The binder, a nanobody, covered a surface of elongation factor 1-beta made up of a strand near the C-terminus, a neighboring helix and the glycine-rich loop leading into that helix. CDR3 ran along the strand, CDR2 faced the loop and helix, and CDR1 lay between them.

Target sequence: MIVSKLLAVIKILPEDDSVSLDKLKDDLKAALPKGEKDLYVHKFQEEEIAFGLKALKVFVIMPGDYSGGTQPVEDAFAAVKGVGQVDVEIVQTLPG

Starting nanobody: QVQLVESGGGLVQAGGSLRLSCAASGFFYGIFSMRWYRQAPGKEREWVAAITSGGGSTYYADSVKGRFTISRDNAKNTVYLQMNSLKPEDTAVYYCNVLAAVTPNIFKAYWGQGTQVTVSA

In silico complex, binder last:
Amino acid sequence: MIVSKLLAVIKILPEDDSVSLDKLKDDLKAALPKGEKDLYVHKFQEEEIAFGLKALKVFVIMPGDYSGGTQPVEDAFAAVKGVGQVDVEIVQTLPG
Amino acid sequence: QVQLVESGGGLVQAGGSLRLSCAASGFFYGIFSMRWYRQAPGKEREWVAAITSGGGSTYYADSVKGRFTISRDNAKNTVYLQMNSLKPEDTAVYYCNVLAAVTPNIFKAYWGQGTQVTVSA
Repeated sequence: MIVSKLLAVIKILPEDDSVSLDKLKDDLKAALPKGEKDLYVHKFQEEEIAFGLKALKVFVIMPGDYSGGTQPVEDAFAAVKGVGQVDVEIVQTLPG
Repeated sequence: QVQLVESGGGLVQAGGSLRLSCAASGFFYGIFSMRWYRQAPGKEREWVAAITSGGGSTYYADSVKGRFTISRDNAKNTVYLQMNSLKPEDTAVYYCNVLAAVTPNIFKAYWGQGTQVTVSA
């Protein structure tokens, strides 16, 4: 099977409960590496992980041969203000 | 079922070296990436190093650049972390993380149990 794109599911834990998830979504979109048209946020999902604390699942579409795999996206997300933890949970190949 | 086993931790004096290993076993179609994280008491888990499929790209946290080297042996499905010039601040439980294919199309994250590294002054 020829792999043309990947779907990465990346869980973001905010630093604490004071972090605005709506602002975080905007900042994460803005932080993605530039120069690749097939690298973008497909959607977000909010997930309660403890009382008063929510995680943000980020669904990222990327080229199947993206240099460095998911690592450049993880690095970019980890640098965003308010991000406490970045975990890639799933990578799914999407046929072309 | 995928299992990860870390080894190579221990007690070492500052300035010393350790080499951590993490072996992936069980049934899987392949590996997307292998990584090391660490967690010191009372701190959040932090990423340390990553190596992508095929071993061509390596990435490091700023705090370990130039001191730590990640590598892998594809035939053994094993990732290594060579830790040189160790500092007391490197004291932590080190965890292996692997994105392994559970189907031909889906990679899931798996974690090892951790191995303790203690660096004494």

All structures and outcomes described here were predicted by computation, and none was measured. Numbering is sequential along each chain, not by an antibody scheme. Every swap was made in the binder, on the current lead, which at first was the starting nanobody.

## Mutant 1: Y59D/L99I/A109E

In CDR2, Y59 rested on target G68 and Q71. In CDR3, L99 touched target V88, and A109 paired backbones with target E89. Predicted affinity fell sharply, and no reliable complex emerged. Losing the aromatic ring or placing an acid beside E89 could have contributed, but the swaps were not separated.

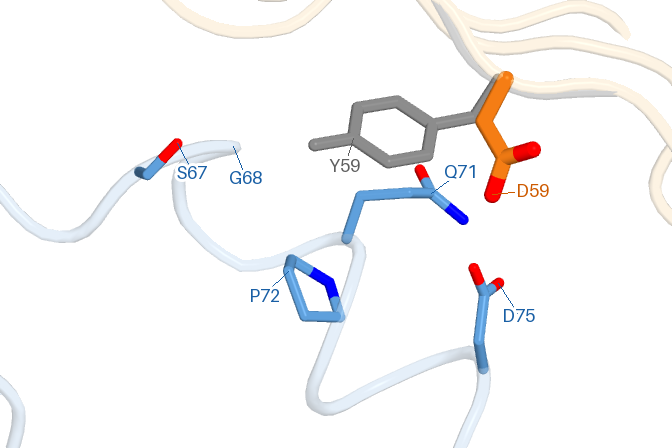
Y59D overlaid on the earlier pose near target G68 and Q71, with the old side chain gray, the new one orange and target residues blue. Throughout, dashed lines are the polar contacts of just the one model drawn; the text goes by what most predictions agree on, which may be fewer bonds.

## Mutant 2: F107L/A109T

F107 and A109 hydrogen-bonded through their backbones to target V91 and E89, respectively, and lay against those residues. The predicted effect was strongly negative. The binder could not be placed with confidence, leaving open whether the smaller leucine or the branched threonine was responsible.

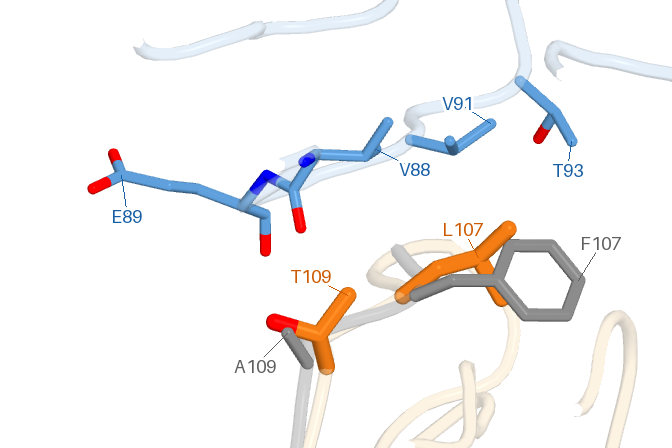
F107L/A109T overlaid on the earlier pose, with target V88, E89, V91 and T93.

## Mutant 3: F107W

This swap enlarged the ring lying on target V91. The mutant was expected to be a weaker binder. W107 kept the backbone pairing and reached target Q92 and T93, but binder N105 lost a hydrogen bond to T93 and I106 left Q92. The larger ring may have gained contact at its neighbors' expense.

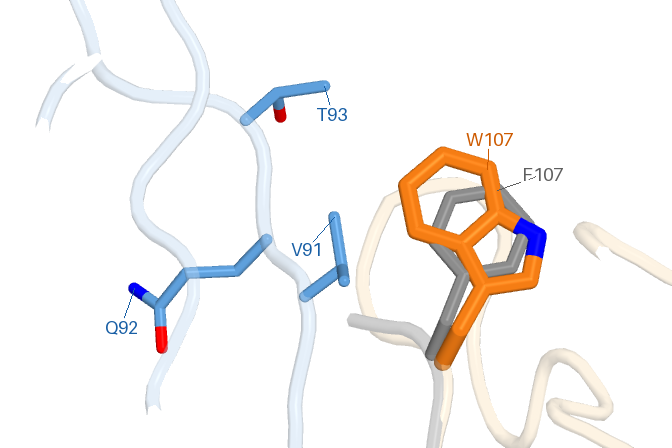
F107W beside target V91, Q92 and T93.

## Mutant 4: F32L

F32, in CDR1, nestled against target L6, G69, T70 and V91. With leucine there, predicted affinity dropped steeply and no dependable pose remained. Leucine is also hydrophobic, so the size and flat shape of the ring probably mattered.

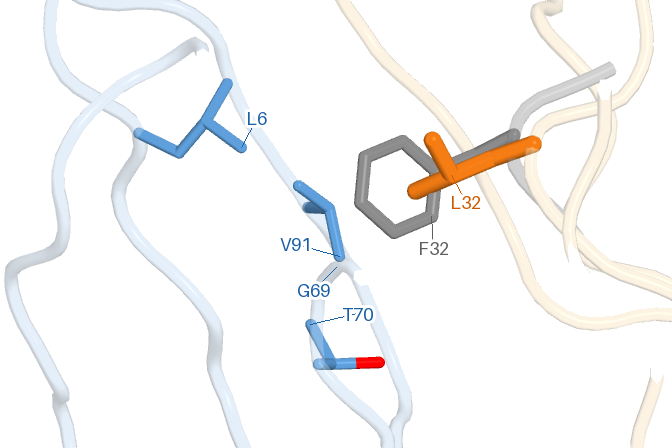
F32L with target L6, G69, T70 and V91.

## Mutant 5: S57P/Y59H/N105Y

S57 had no lasting target contact, Y59 covered target G68 and Q71, and N105 bonded through its backbone to target T93. The predicted effect was negative. P57 reached G68, while H59 and Y105 preserved their predecessors' contacts, so the interface offered no clear explanation.

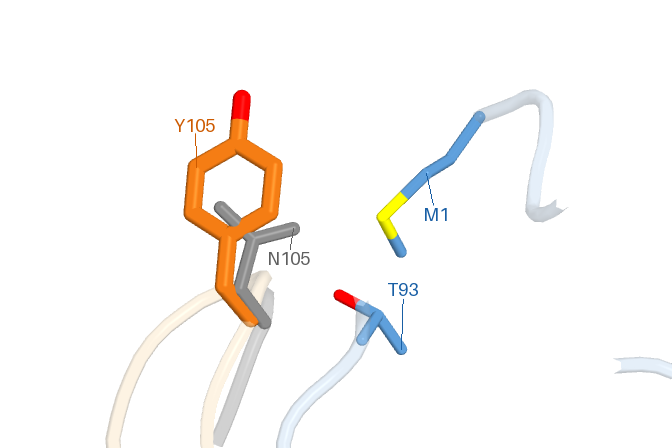
N105Y near target M1 and T93.

## Mutant 6: G54R/G55D/F107W

Neither CDR2 glycine touched the target consistently, whereas F107 lay on target V91. Predicted affinity rose, and this mutant became the current lead. R54 reached target D65, D55 made no stable contact, and W107 again spanned V91 to T93. Binder Y37 gained a hydrogen bond to target E74, although R35 lost its bond to target T70. Because F107W alone had been unfavorable, the gain probably depended on the CDR2 swaps, perhaps through arginine meeting the acidic D65.

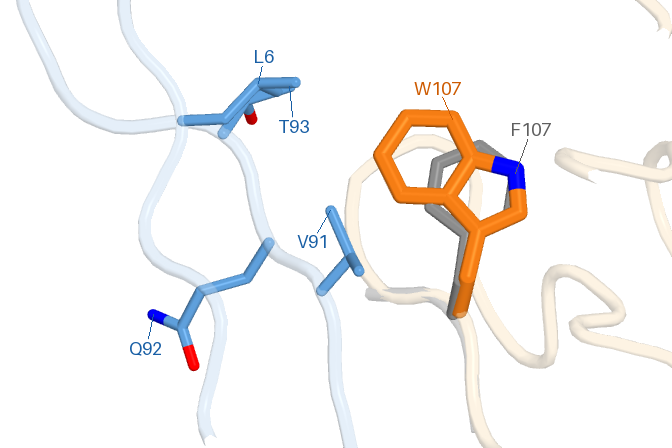
F107W with target L6, V91, Q92 and T93.

## Mutant 7: F32Q

Glutamine replaced the ring seated among target L6, G69, T70 and V91. The result was expected to be a much weaker binder. Q32 only grazed L6, G69 and V91, suggesting that a flexible, polar side chain could not fill this largely nonpolar site.

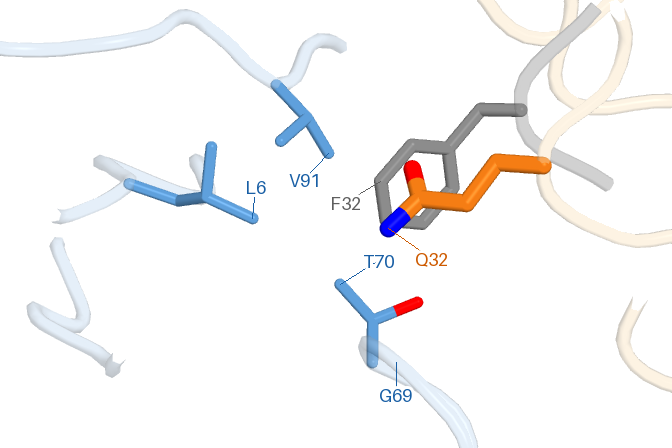
F32Q among target L6, G69, T70 and V91.

## Mutant 8: R35K

In the current lead, R35 of CDR1 formed a salt bridge with target E74. The predicted effect was positive, and the swap was carried forward. K35 kept the bridge, while binder Y37 lost its bond to E74. The slimmer lysine may have fitted better, though the contacts did not establish why.

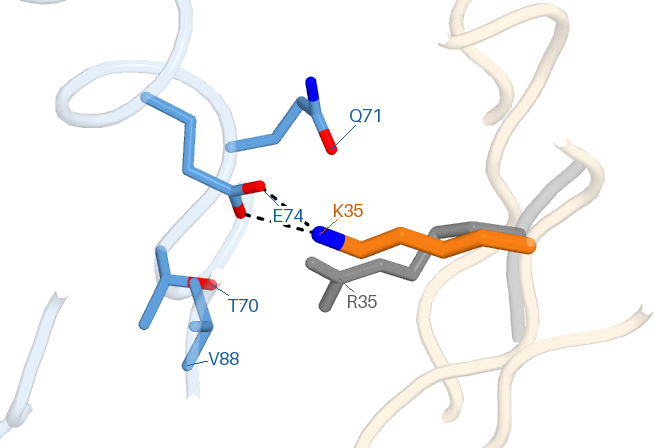
R35K with target T70, Q71, E74 and V88.

## Mutant 9: L99V/A109S

L99 now contacted target V88 and V91, and A109 remained paired with target E89. Predicted affinity fell substantially. S109 kept that pairing and added a hydrogen bond to the V88 backbone, but V99 left V88 and scarcely reached V91. Lost hydrophobic packing was a plausible cause, although neither swap was tested alone.

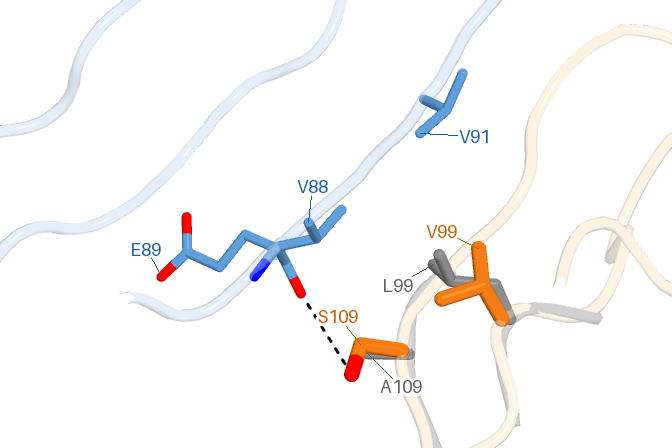
L99V/A109S beside target V88, E89 and V91.

## Mutant 10: F32L/R54N/N105L

F32 occupied its usual site, R54 now bonded to the backbone of target G64, and N105 bonded to target T93. This combination was expected to bind far more weakly. N54 shifted to the backbone of target Y66 and L105 stayed paired with T93, but L32 retained only V91. Given its effect alone, F32L was the likeliest cause.

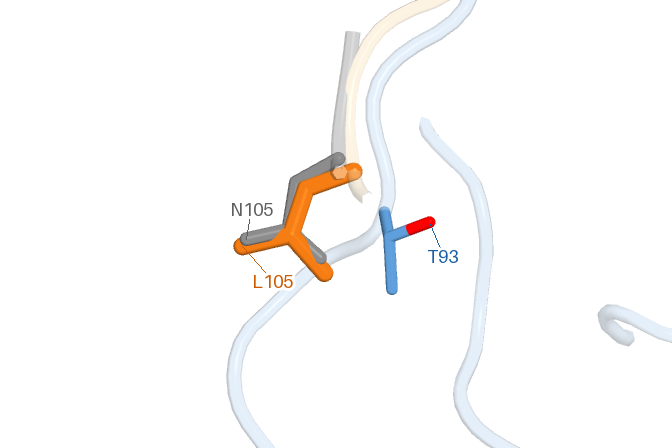
N105L next to target T93.

## Mutant 11: I106L/W107R

I106 leaned on target Q92, and W107 covered V91 through T93. Predicted affinity declined. L106 still touched Q92, and R107 hydrogen-bonded to V91 and T93 but packed only against V91. The added polar bonds may not have made up for the broad aromatic face.

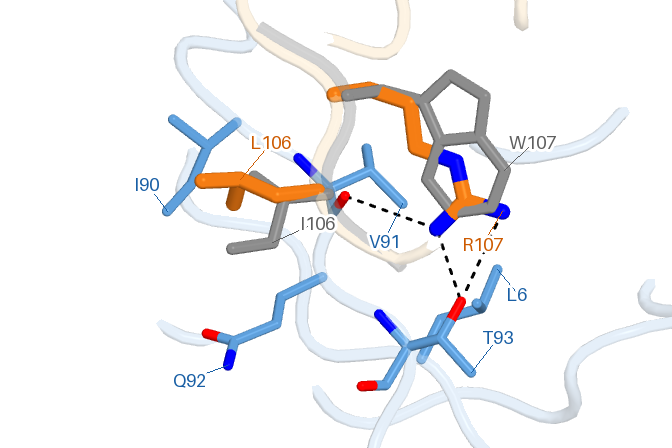
I106L/W107R along target I90, V91, Q92 and T93.

## Mutant 12: F32L/R54D/N105D

These swaps replaced the ring at target L6, G69, T70 and V91, the arginine bonded to G64 and the asparagine bonded to T93. The predicted effect was heavily negative. D105 preserved the bonds to T93, but L32 touched only V91 and D54 disengaged. Repulsion from target D65 may have compounded the loss of the ring.

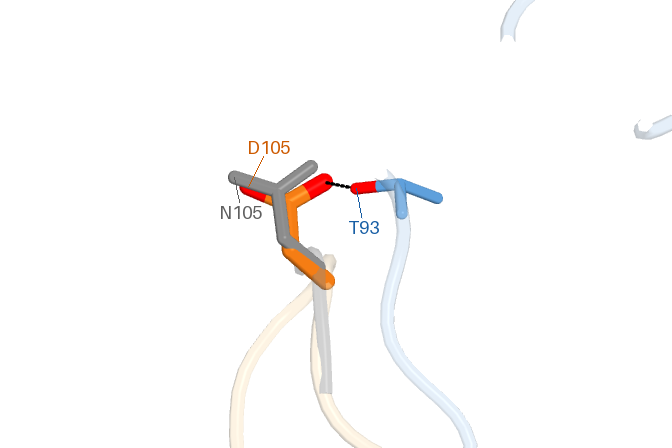
N105D next to target T93.

## Mutant 13: I106P

I106 contacted target Q92, between binder residues paired with the strand. The proline mutant was expected to be a weaker binder. P106 touched both I90 and Q92, but N105 lost its backbone pairing with T93 and W107 slipped off Q92. Proline's constrained backbone probably distorted this stretch of CDR3.

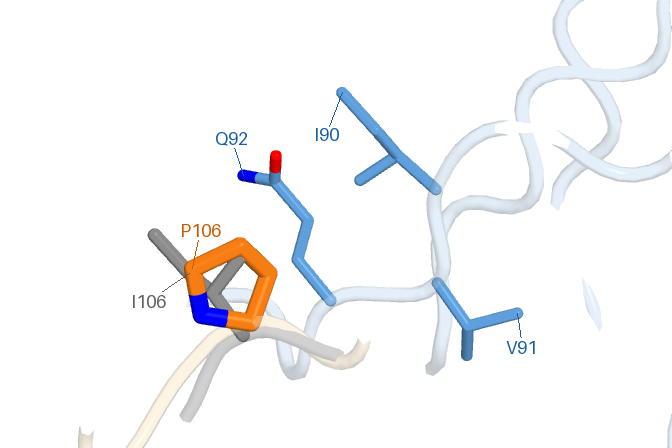
I106P with target I90, V91 and Q92.

## Mutant 14: F32I/I106T/A109L

F32 sat between the target's loop and strands, I106 touched target Q92, and A109 lay on E89. Predicted affinity fell markedly, with no trustworthy pose to inspect. The result matched earlier replacements of F32, though the CDR3 swaps could also have contributed.

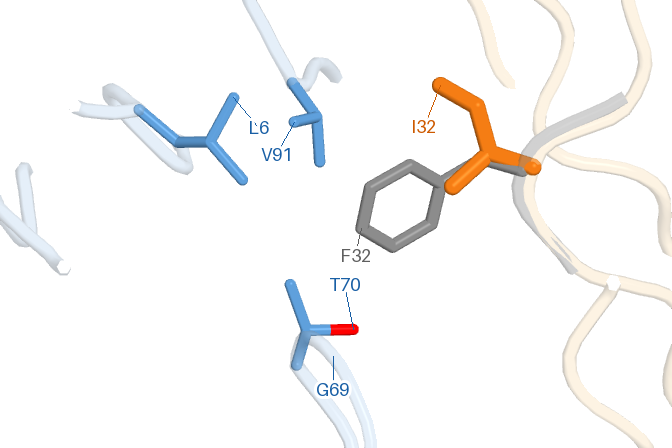
F32I overlaid on the earlier pose, with target L6, G69, T70 and V91.

## Mutant 15: R54D/I106L/W107R

R54 bonded to target G64, while I106 and W107 together covered V91 to T93. A much weaker binder was predicted. D54 made no persistent contact, L106 kept Q92, and R107 held only V91. Binder F32 also lost target G69, and Y59 lost G68. The decline exceeded that of I106L/W107R, suggesting that aspartate at 54 suited the loop around D65 poorly.

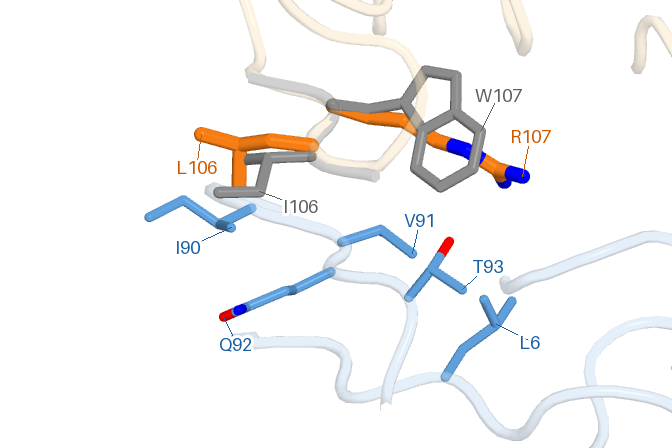
I106L/W107R along target I90, V91, Q92 and T93.

## Mutant 16: T52H/A109P

T52, in CDR2, touched target G68, and A109 paired backbones with target E89. Predicted affinity increased, and both swaps were kept. H52 lay on G68 and G69 and hydrogen-bonded to the G69 backbone. Binder D55 gained bonds to target S67 and G68, and Y59 reached P72. P109, lacking a backbone NH, lost the pairing but still touched E89. A closer CDR2 fit or a stiffer CDR3 could explain the gain, as neither swap was isolated.

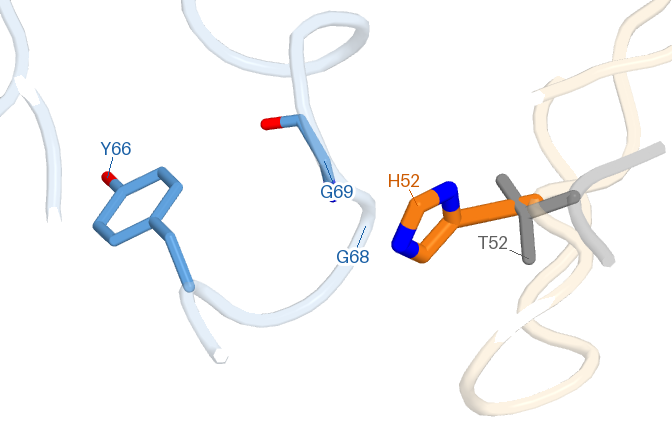
T52H with target Y66, G68 and G69.

## Final design and target preferences

The best design carried R35K/T52H/G54R/G55D/F107W/A109P. Its interface was modelled with confidence, and it was expected to be a much stronger binder than the starting nanobody.

Final nanobody: QVQLVESGGGLVQAGGSLRLSCAASGFFYGIFSMKWYRQAPGKEREWVAAIHSRDGSTYYADSVKGRFTISRDNAKNTVYLQMNSLKPEDTAVYYCNVLAAVTPNIWKPYWGQGTQVTVSA

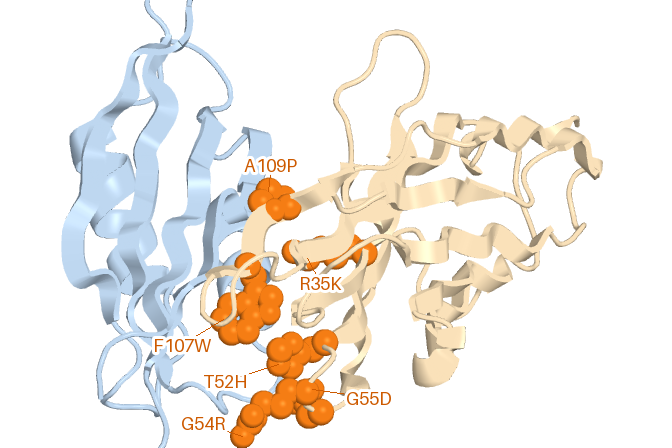
The whole final complex, with the target pale blue, the binder pale orange and side chains that differ from the start as orange spheres.

The predictions favored phenylalanine at binder position 32, against target L6, G69, T70 and V91, and a positive charge at 35 facing target E74, with lysine preferred to arginine. Along the strand, they favored backbone pairing from 105 and 107, an aromatic ring at 107 and, less certainly, leucine at 99. Tryptophan at 107 helped only as part of a combination, as did proline at 109.

At the target's loop and helix, the favored design presented rings at 52 and 59, arginine at 54 near D65, and aspartate at 55 accepting hydrogen bonds, although none of these was tested singly. The R45 salt bridge to target D87 and the packing of W47 and A50 on target Q71 were present in both the starting and final designs but were never varied. The predictions argued against smaller or polar residues at 32 and proline at 106, and more tentatively against an acid at 54, valine at 99 and arginine at 107.